An antibody against this RelE/ParE family toxin, from an actinomycete type II toxin-antitoxin system, faces a chemically mixed surface. Hydrophobic side chains on strands and helices lie among lysines, glutamines and acidic residues. A binder has to cover the nonpolar patches while offering partners to any polar groups that it takes away from water.

Target sequence: MAPPFVLAFSVEAQQTLVDLKRPQHGKKKKKVDKALKLLQDAGPGYPGLNSHKLNGLTGPGGADLWDSYVENNTPSAWRIYWVYGDNDYIFVVEIGPHK

Starting Fv sequences: VH: QVQLVQSGAEVKKPGSSVKVSCKASGGSFRFYAISWVRQAPGQGLEYLGYIELFRGTARYNQKFKGRVTITADKSTSTAYMELSSLRSEDTAVYYCARGPGLIIGGSEKDYWGQGTMVTVSS VL: DVVMTQSPLSLPVTLGQPASISCRSSQSLDPNFGDTFLYWFQQRPGQSPRRLIYKVSNRDSGVPDRFSGSGSGTDFTLKISRVEAEDVGVYYCMQSDYLPATFGQGTKLEIK

All structures and outcomes here are computed rather than measured, so every effect on binding is a prediction. The prefixes H: and L: mark the binder's heavy and light chains, and unprefixed residues belong to the target. Numbering is sequential along each chain. Each trial makes swaps in the incumbent, the best design so far.

## Trial 1: Amide to acid

Aspartate goes in place of L:Asn32, a CDR-L1 residue that hydrogen-bonds to Lys21. The swap is predicted to be neutral and is not kept. The aspartate forms a salt bridge with Lys21, but it sits near Asp33, and L:Asp30 loses its backbone hydrogen bond to Lys21. Gain and cost may cancel.

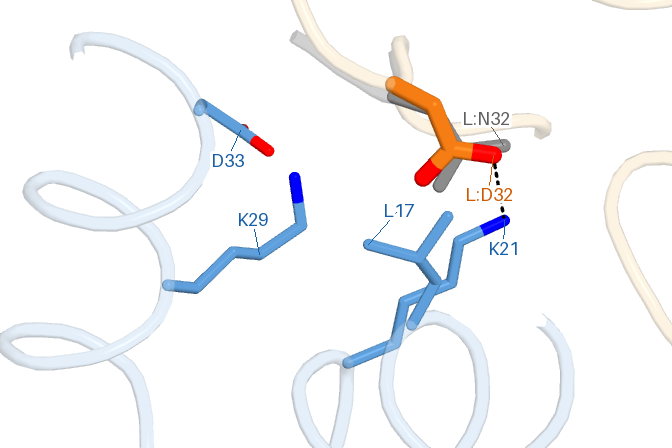
Aspartate (orange) in place of L:Asn32 (gray), with target residues Leu17, Lys21, Lys29 and Asp33 in blue. Each close-up shows one of several predicted models, with close polar atoms joined by dashes; a bond that most other predictions lack is treated as absent in the text.

## Trial 2: A ring in CDR-L3

L:Tyr98 rests against Lys21. With asparagine in its place, predicted affinity is about the same, and the tyrosine stays. The shorter side chain only grazes Lys21, which suggests that the ring's contact contributes little.

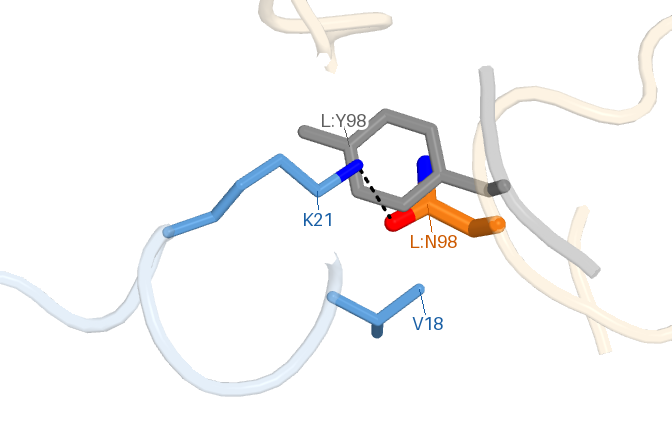
Asparagine in place of L:Tyr98, with Val18 and Lys21.

## Trial 3: Nonpolar residues in CDR-H2

Phenylalanine goes in place of H:Glu52, and isoleucine in place of both H:Phe54 and H:Arg55. The glutamate brushes Val11 and Phe91, while H:Phe54 covers Pro60, Val83 and Phe91. The arginine pairs with Glu12 and leans on Pro60.

The variant comes out far behind in the prediction and is dropped. It cannot be placed reliably on the target, so its contacts are unknown. Removing an aromatic contact and a salt bridge together is a plausible cause, but no single swap can be blamed.

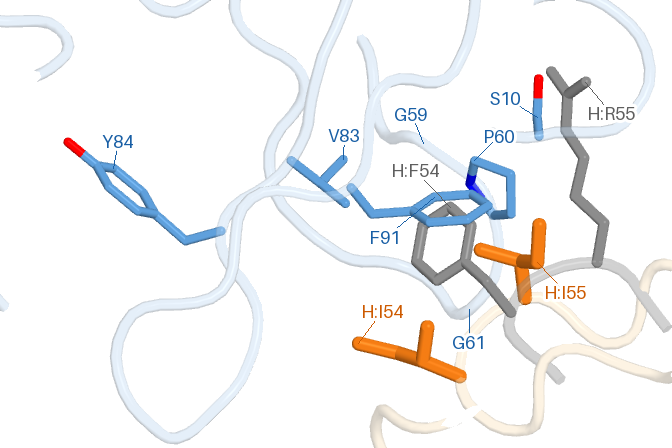
Isoleucines in place of H:Phe54 and H:Arg55, with Ser10, Pro60, Val83 and Phe91.

## Trial 4: Two heavy-chain loops

Isoleucine goes in place of H:Arg59, which hydrogen-bonds to Gln15 from CDR-H2. In CDR-H3, tyrosine goes in place of H:Pro100 and arginine in place of H:Lys109, where neither old residue touches the target consistently. The set is predicted to be beneficial and becomes the incumbent.

H:Ile59 meets Val11, a good nonpolar match. H:Tyr100 lies against Ala8, Asp86 and Tyr89 and hydrogen-bonds to the Asp86 backbone, while H:Arg109 finds no lasting partner. Elsewhere, H:Phe31 reaches Val83 and H:Glu52 bonds to the Val11 backbone. The contacts point to the isoleucine and tyrosine, though neither is tested alone.

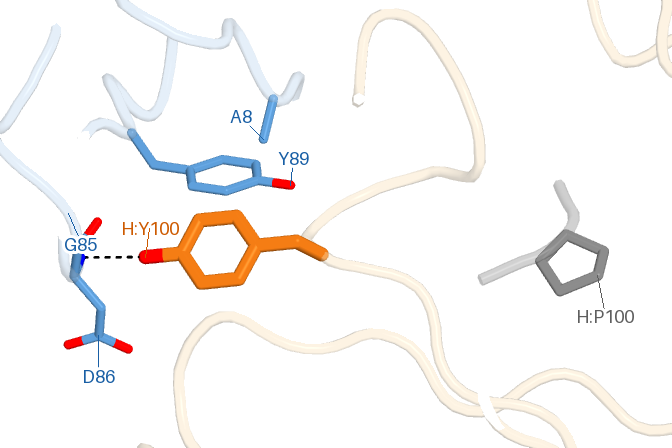
Tyrosine in place of H:Pro100, with Ala8, Gly85, Asp86 and Tyr89, the old binder overlaid on the new pose.

## Trial 5: The rim of CDR-H1

Asparagine in place of H:Ser28 changes a residue that just grazes Asp86. The prediction is level, so the serine remains. Asparagine makes equally little contact, as suits a peripheral position. H:Glu108 gains a hydrogen bond to Asn87, and H:Phe31 leaves Val83.

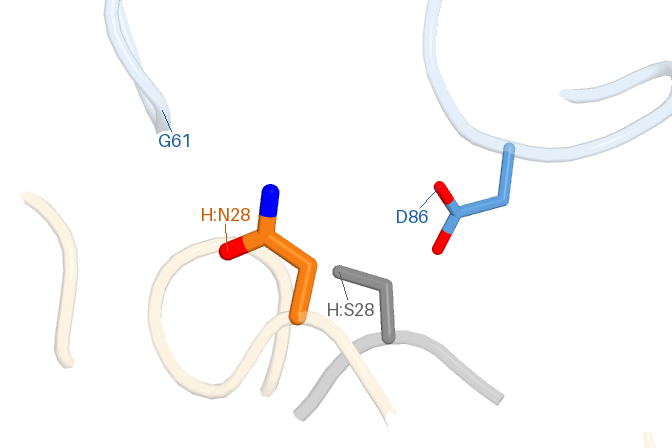
Asparagine in place of H:Ser28, with Gly61 and Asp86.

## Trial 6: Neighbors in CDR-L1

Aspartate in place of L:Asn32 returns, along with tyrosine in place of L:Phe33. The asparagine now only brushes Leu17, Lys21 and Asp33. The phenylalanine sits between strand and helix, among Leu7, Phe9, Asp33, Leu36, Lys37 and Gln40, with its backbone hydrogen-bonded to Asp33. Predicted affinity is higher, and both swaps are carried forward.

The tyrosine preserves all of those ring and backbone contacts. L:Asp32 forms a salt bridge with Lys21 despite nearby Asp33, and L:Asp97 gains a backbone hydrogen bond to that lysine, while H:Tyr100 loses its packing against Asp86. Since aspartate alone is neutral in trial 1, the benefit may come from the tyrosine, the pairing or the changed heavy chain.

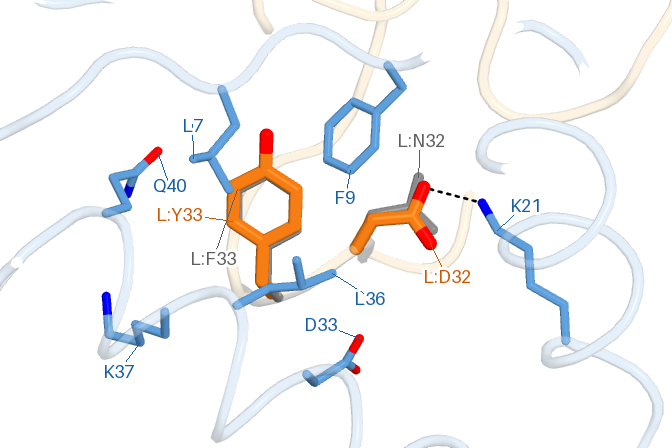
Aspartate in place of L:Asn32 and tyrosine in place of L:Phe33, with Leu7, Phe9, Lys21, Asp33 and Leu36.

## Trial 7: Branched to flexible

Methionine goes in place of H:Ile104, which contacts Phe9 from CDR-H3. By the model, the variant is about as likely to bind, and the incumbent stands. Methionine lies against Gln14 and Leu17 instead, apparently an even trade.

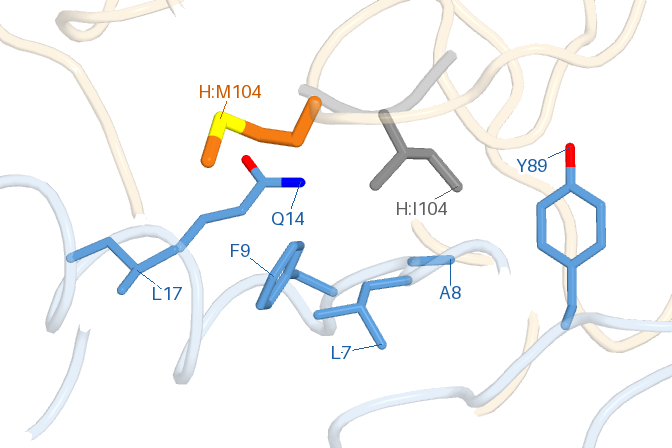
Methionine in place of H:Ile104, with Phe9, Gln14 and Leu17.

## Trial 8: Aliphatic to aromatic

In the incumbent, H:Leu102 of CDR-H3 has no stable contact. Tyrosine in its place is predicted to be neutral and is set aside. The ring reaches Phe9 and Gln14, and H:Tyr100 settles back against Asp86. These added contacts do not explain the flat result.

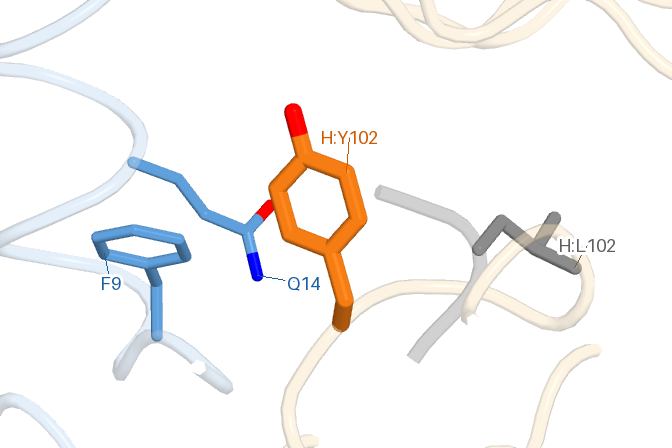
Tyrosine in place of H:Leu102, with Phe9 and Gln14, the old binder overlaid on the new pose.

## Trial 9: Ring size

Tryptophan in place of L:Tyr33 enlarges the ring that spans from Leu7 and Phe9 to the helix bearing Asp33, Leu36, Lys37 and Gln40. Predicted affinity is much lower, so the tyrosine stays.

The indole no longer contacts Lys37 or Gln40. L:Asp32 switches its salt bridge from Lys21 to Lys29, and backbone hydrogen bonds vanish from L:Pro31 to Lys29 and from L:Asp97 to Lys21. The extra bulk probably shifts the light-chain loops, outweighing new heavy-chain contacts with Asp86 and Asn87.

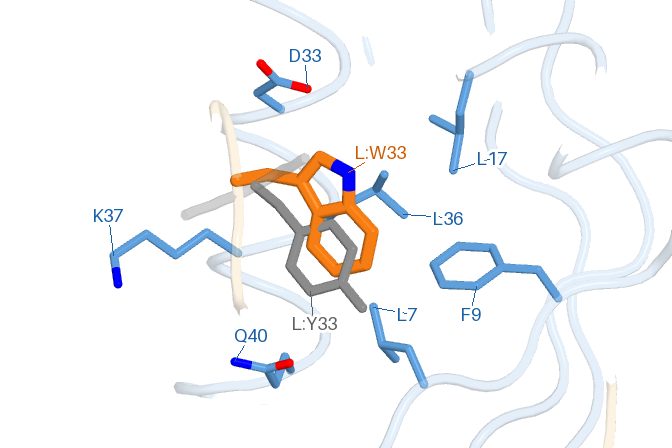
Tryptophan in place of L:Tyr33, with Leu7, Phe9, Asp33, Leu36, Lys37 and Gln40.

## Trial 10: An isomer in CDR-H3

Leucine goes in place of H:Ile103, which touches Gln14. It comes out even in the prediction and is not adopted. Leucine makes no persistent contact, but H:Tyr100 meets Asp86 and H:Glu108 bonds to Asn87, which may compensate.

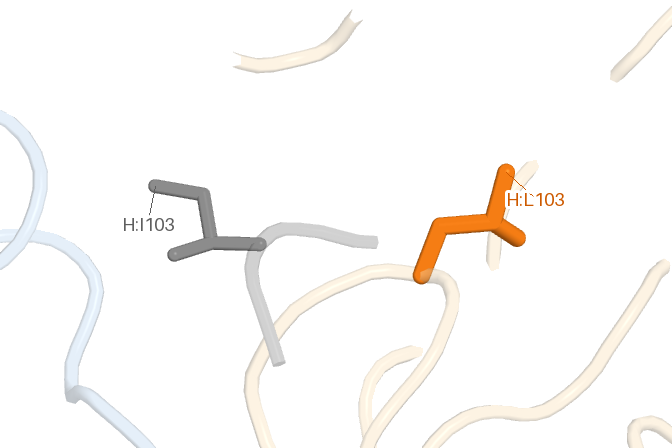
Leucine in place of H:Ile103, the old binder overlaid on the new pose, with no target residue near enough to draw.

## Trial 11: Smaller side chains

Valine goes in place of H:Ile59, which contacts Val11 and Gln15, and alanine in place of H:Glu108, which skims Tyr89 from CDR-H3. Predicted affinity hardly moves, and neither swap is kept. Valine retains only Val11, while alanine packs against Tyr89 and bonds to it through the backbone. That may offset the lost contacts, which also include H:Phe54 with Val93 and the L:Asp97 backbone with Lys21.

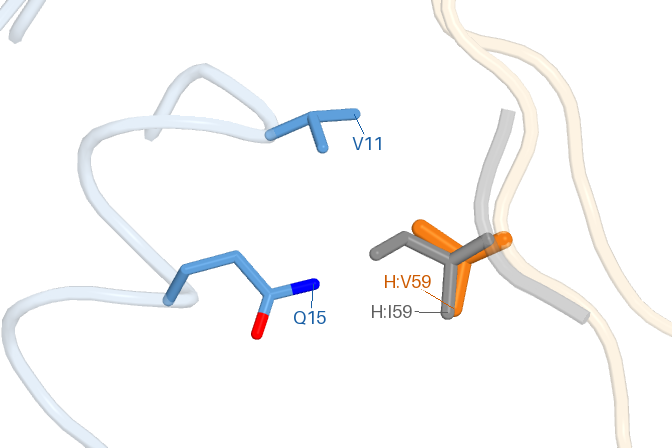
Valine in place of H:Ile59, with Val11 and Gln15.

## Trial 12: A longer acid

Glutamate goes in place of L:Asp30, whose backbone hydrogen-bonds to Lys21 from CDR-L1. The variant is more likely to bind, by the model, and becomes the incumbent. Packing against Lys21 replaces the hydrogen bond, while L:Asp32 gains Leu17 and H:Leu102 gains Phe9. The glutamate forms no salt bridge, so the extra methylene may help by improving the fit.

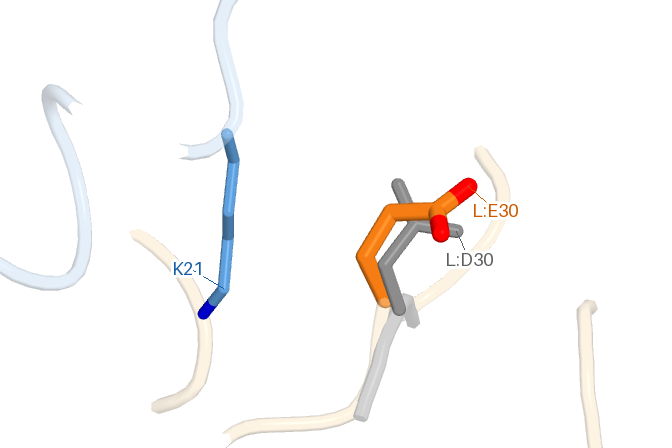
Glutamate in place of L:Asp30, with Lys21.

## Trial 13: Polar to nonpolar

Isoleucine goes in place of H:Ser28, at the fringe of Asp86, and phenylalanine in place of both L:Asp32 and L:Tyr33. The aspartate touches Leu17 and pairs with Lys21, and the tyrosine fills its site between strand and helix. The combination is predicted to be strongly deleterious and is discarded.

H:Ile28 still only grazes Asp86. L:Phe32 contacts Leu17, Val18 and Lys21 but cannot form a salt bridge, and L:Phe33 keeps only its packing with Asp33 and Leu36. CDR-H3 gains backbone bonds to Leu7 and Phe9, while H:Phe31 loses Pro60, Val83 and Asp86. Since L:Phe33 fits in earlier designs, its new aromatic neighbor is the likelier cause.

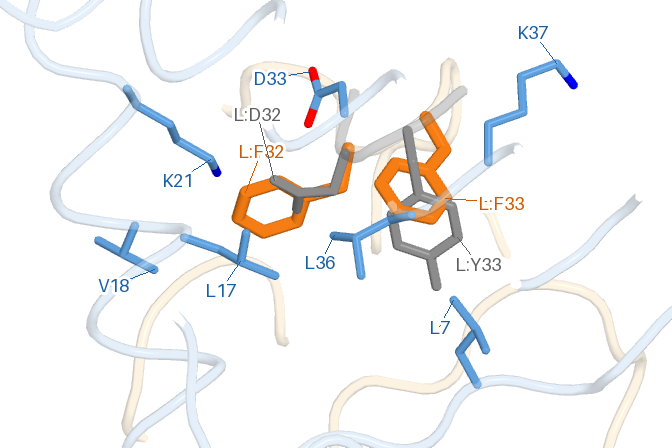
Phenylalanines in place of L:Asp32 and L:Tyr33, with Leu17, Val18, Lys21, Asp33 and Leu36.

## Trial 14: Ring and charge in CDR-H2

Methionine goes in place of H:Phe54, now against Gly59, Pro60 and Val93, and aspartate in place of H:Arg55, the salt-bridge partner of Glu12. The pair comes out behind in the prediction, leaving the incumbent unchanged.

Methionine touches Pro60 and Phe91, whereas aspartate scarcely reaches Ser10. H:Phe31 also loses Pro60, Val83 and Phe91. The missing salt bridge and poorer cover of this hydrophobic patch may both matter.

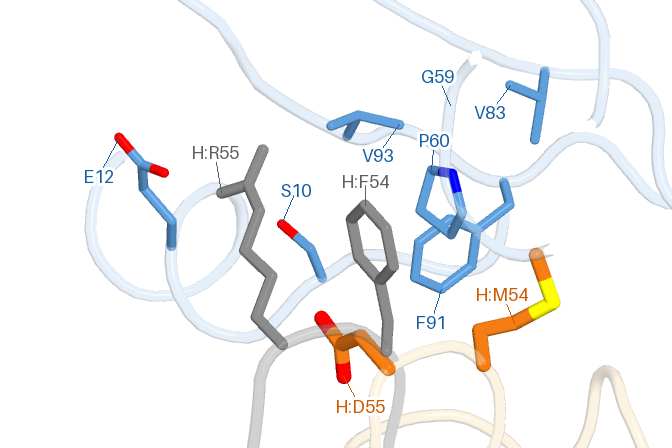
Methionine in place of H:Phe54 and aspartate in place of H:Arg55, with Ser10, Glu12, Pro60, Phe91 and Val93.

## Trial 15: CDR-H3 and CDR-L1 together

Valine goes in place of H:Ile103, which currently lacks a steady contact. Tryptophan goes in place of L:Asp32, the partner of Lys21, and phenylalanine in place of L:Tyr33, which reaches from Leu7 to Gln40. By the model, this variant is far less likely to bind, and it is rejected.

The valine remains disengaged. L:Trp32 lies on Leu17, Val18 and Lys21 without a salt bridge, and L:Phe33 again holds only Asp33 and Leu36. H:Arg30 and H:Phe31 lose interactions with Asp86. The resemblance to trial 13 suggests that a ring replacing L:Asp32 unseats its neighbor, although that swap is never isolated.

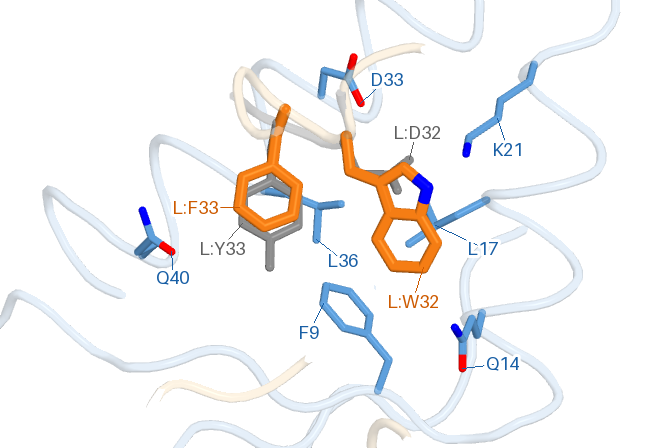
Tryptophan in place of L:Asp32 and phenylalanine in place of L:Tyr33, with Leu17, Lys21, Asp33 and Leu36.

## The resulting design

The best design is that of trial 12, and it comes out far ahead of the start in the prediction. It carries H:Ile59, H:Tyr100, H:Arg109, L:Glu30, L:Asp32 and L:Tyr33, and its interface is modeled with confidence.

Final sequences: VH: QVQLVQSGAEVKKPGSSVKVSCKASGGSFRFYAISWVRQAPGQGLEYLGYIELFRGTAIYNQKFKGRVTITADKSTSTAYMELSSLRSEDTAVYYCARGYGLIIGGSERDYWGQGTMVTVSS VL: DVVMTQSPLSLPVTLGQPASISCRSSQSLEPDYGDTFLYWFQQRPGQSPRRLIYKVSNRDSGVPDRFSGSGSGTDFTLKISRVEAEDVGVYYCMQSDYLPATFGQGTKLEIK

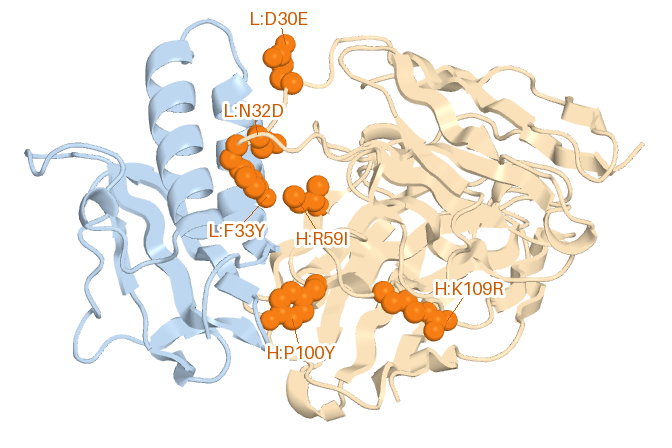
The final complex, with the target pale blue, the binder pale orange and the side chains changed from the start as orange spheres.

## What this target wants

On the light chain, the predictions favor a single aromatic ring, L:Tyr33, between Leu7, Phe9 and the adjacent helix. They also favor acidic residues around Lys21, with L:Asp32 and L:Asp97 forming salt bridges and L:Glu30 packing alongside.

On the heavy chain, they favor the aromatic H:Phe31 and H:Phe54 over the patch around Pro60, and the positive H:Arg55 opposite Glu12. A branched aliphatic residue such as H:Ile59 suits Val11, and H:Tyr100 offers both a ring for Ala8 and Tyr89 and a hydrogen bond to the Asp86 backbone. These assignments rest on modeled contacts and grouped swaps.

The predictions argue against tryptophan in place of L:Tyr33, against a nonpolar aromatic pair in place of L:Asp32 and L:Tyr33, and against giving up H:Phe54 and H:Arg55 together. They are indifferent to the single swaps tried at H:Ser28, H:Leu102, H:Ile103, H:Ile104 and L:Tyr98, so those positions appear to leave more freedom.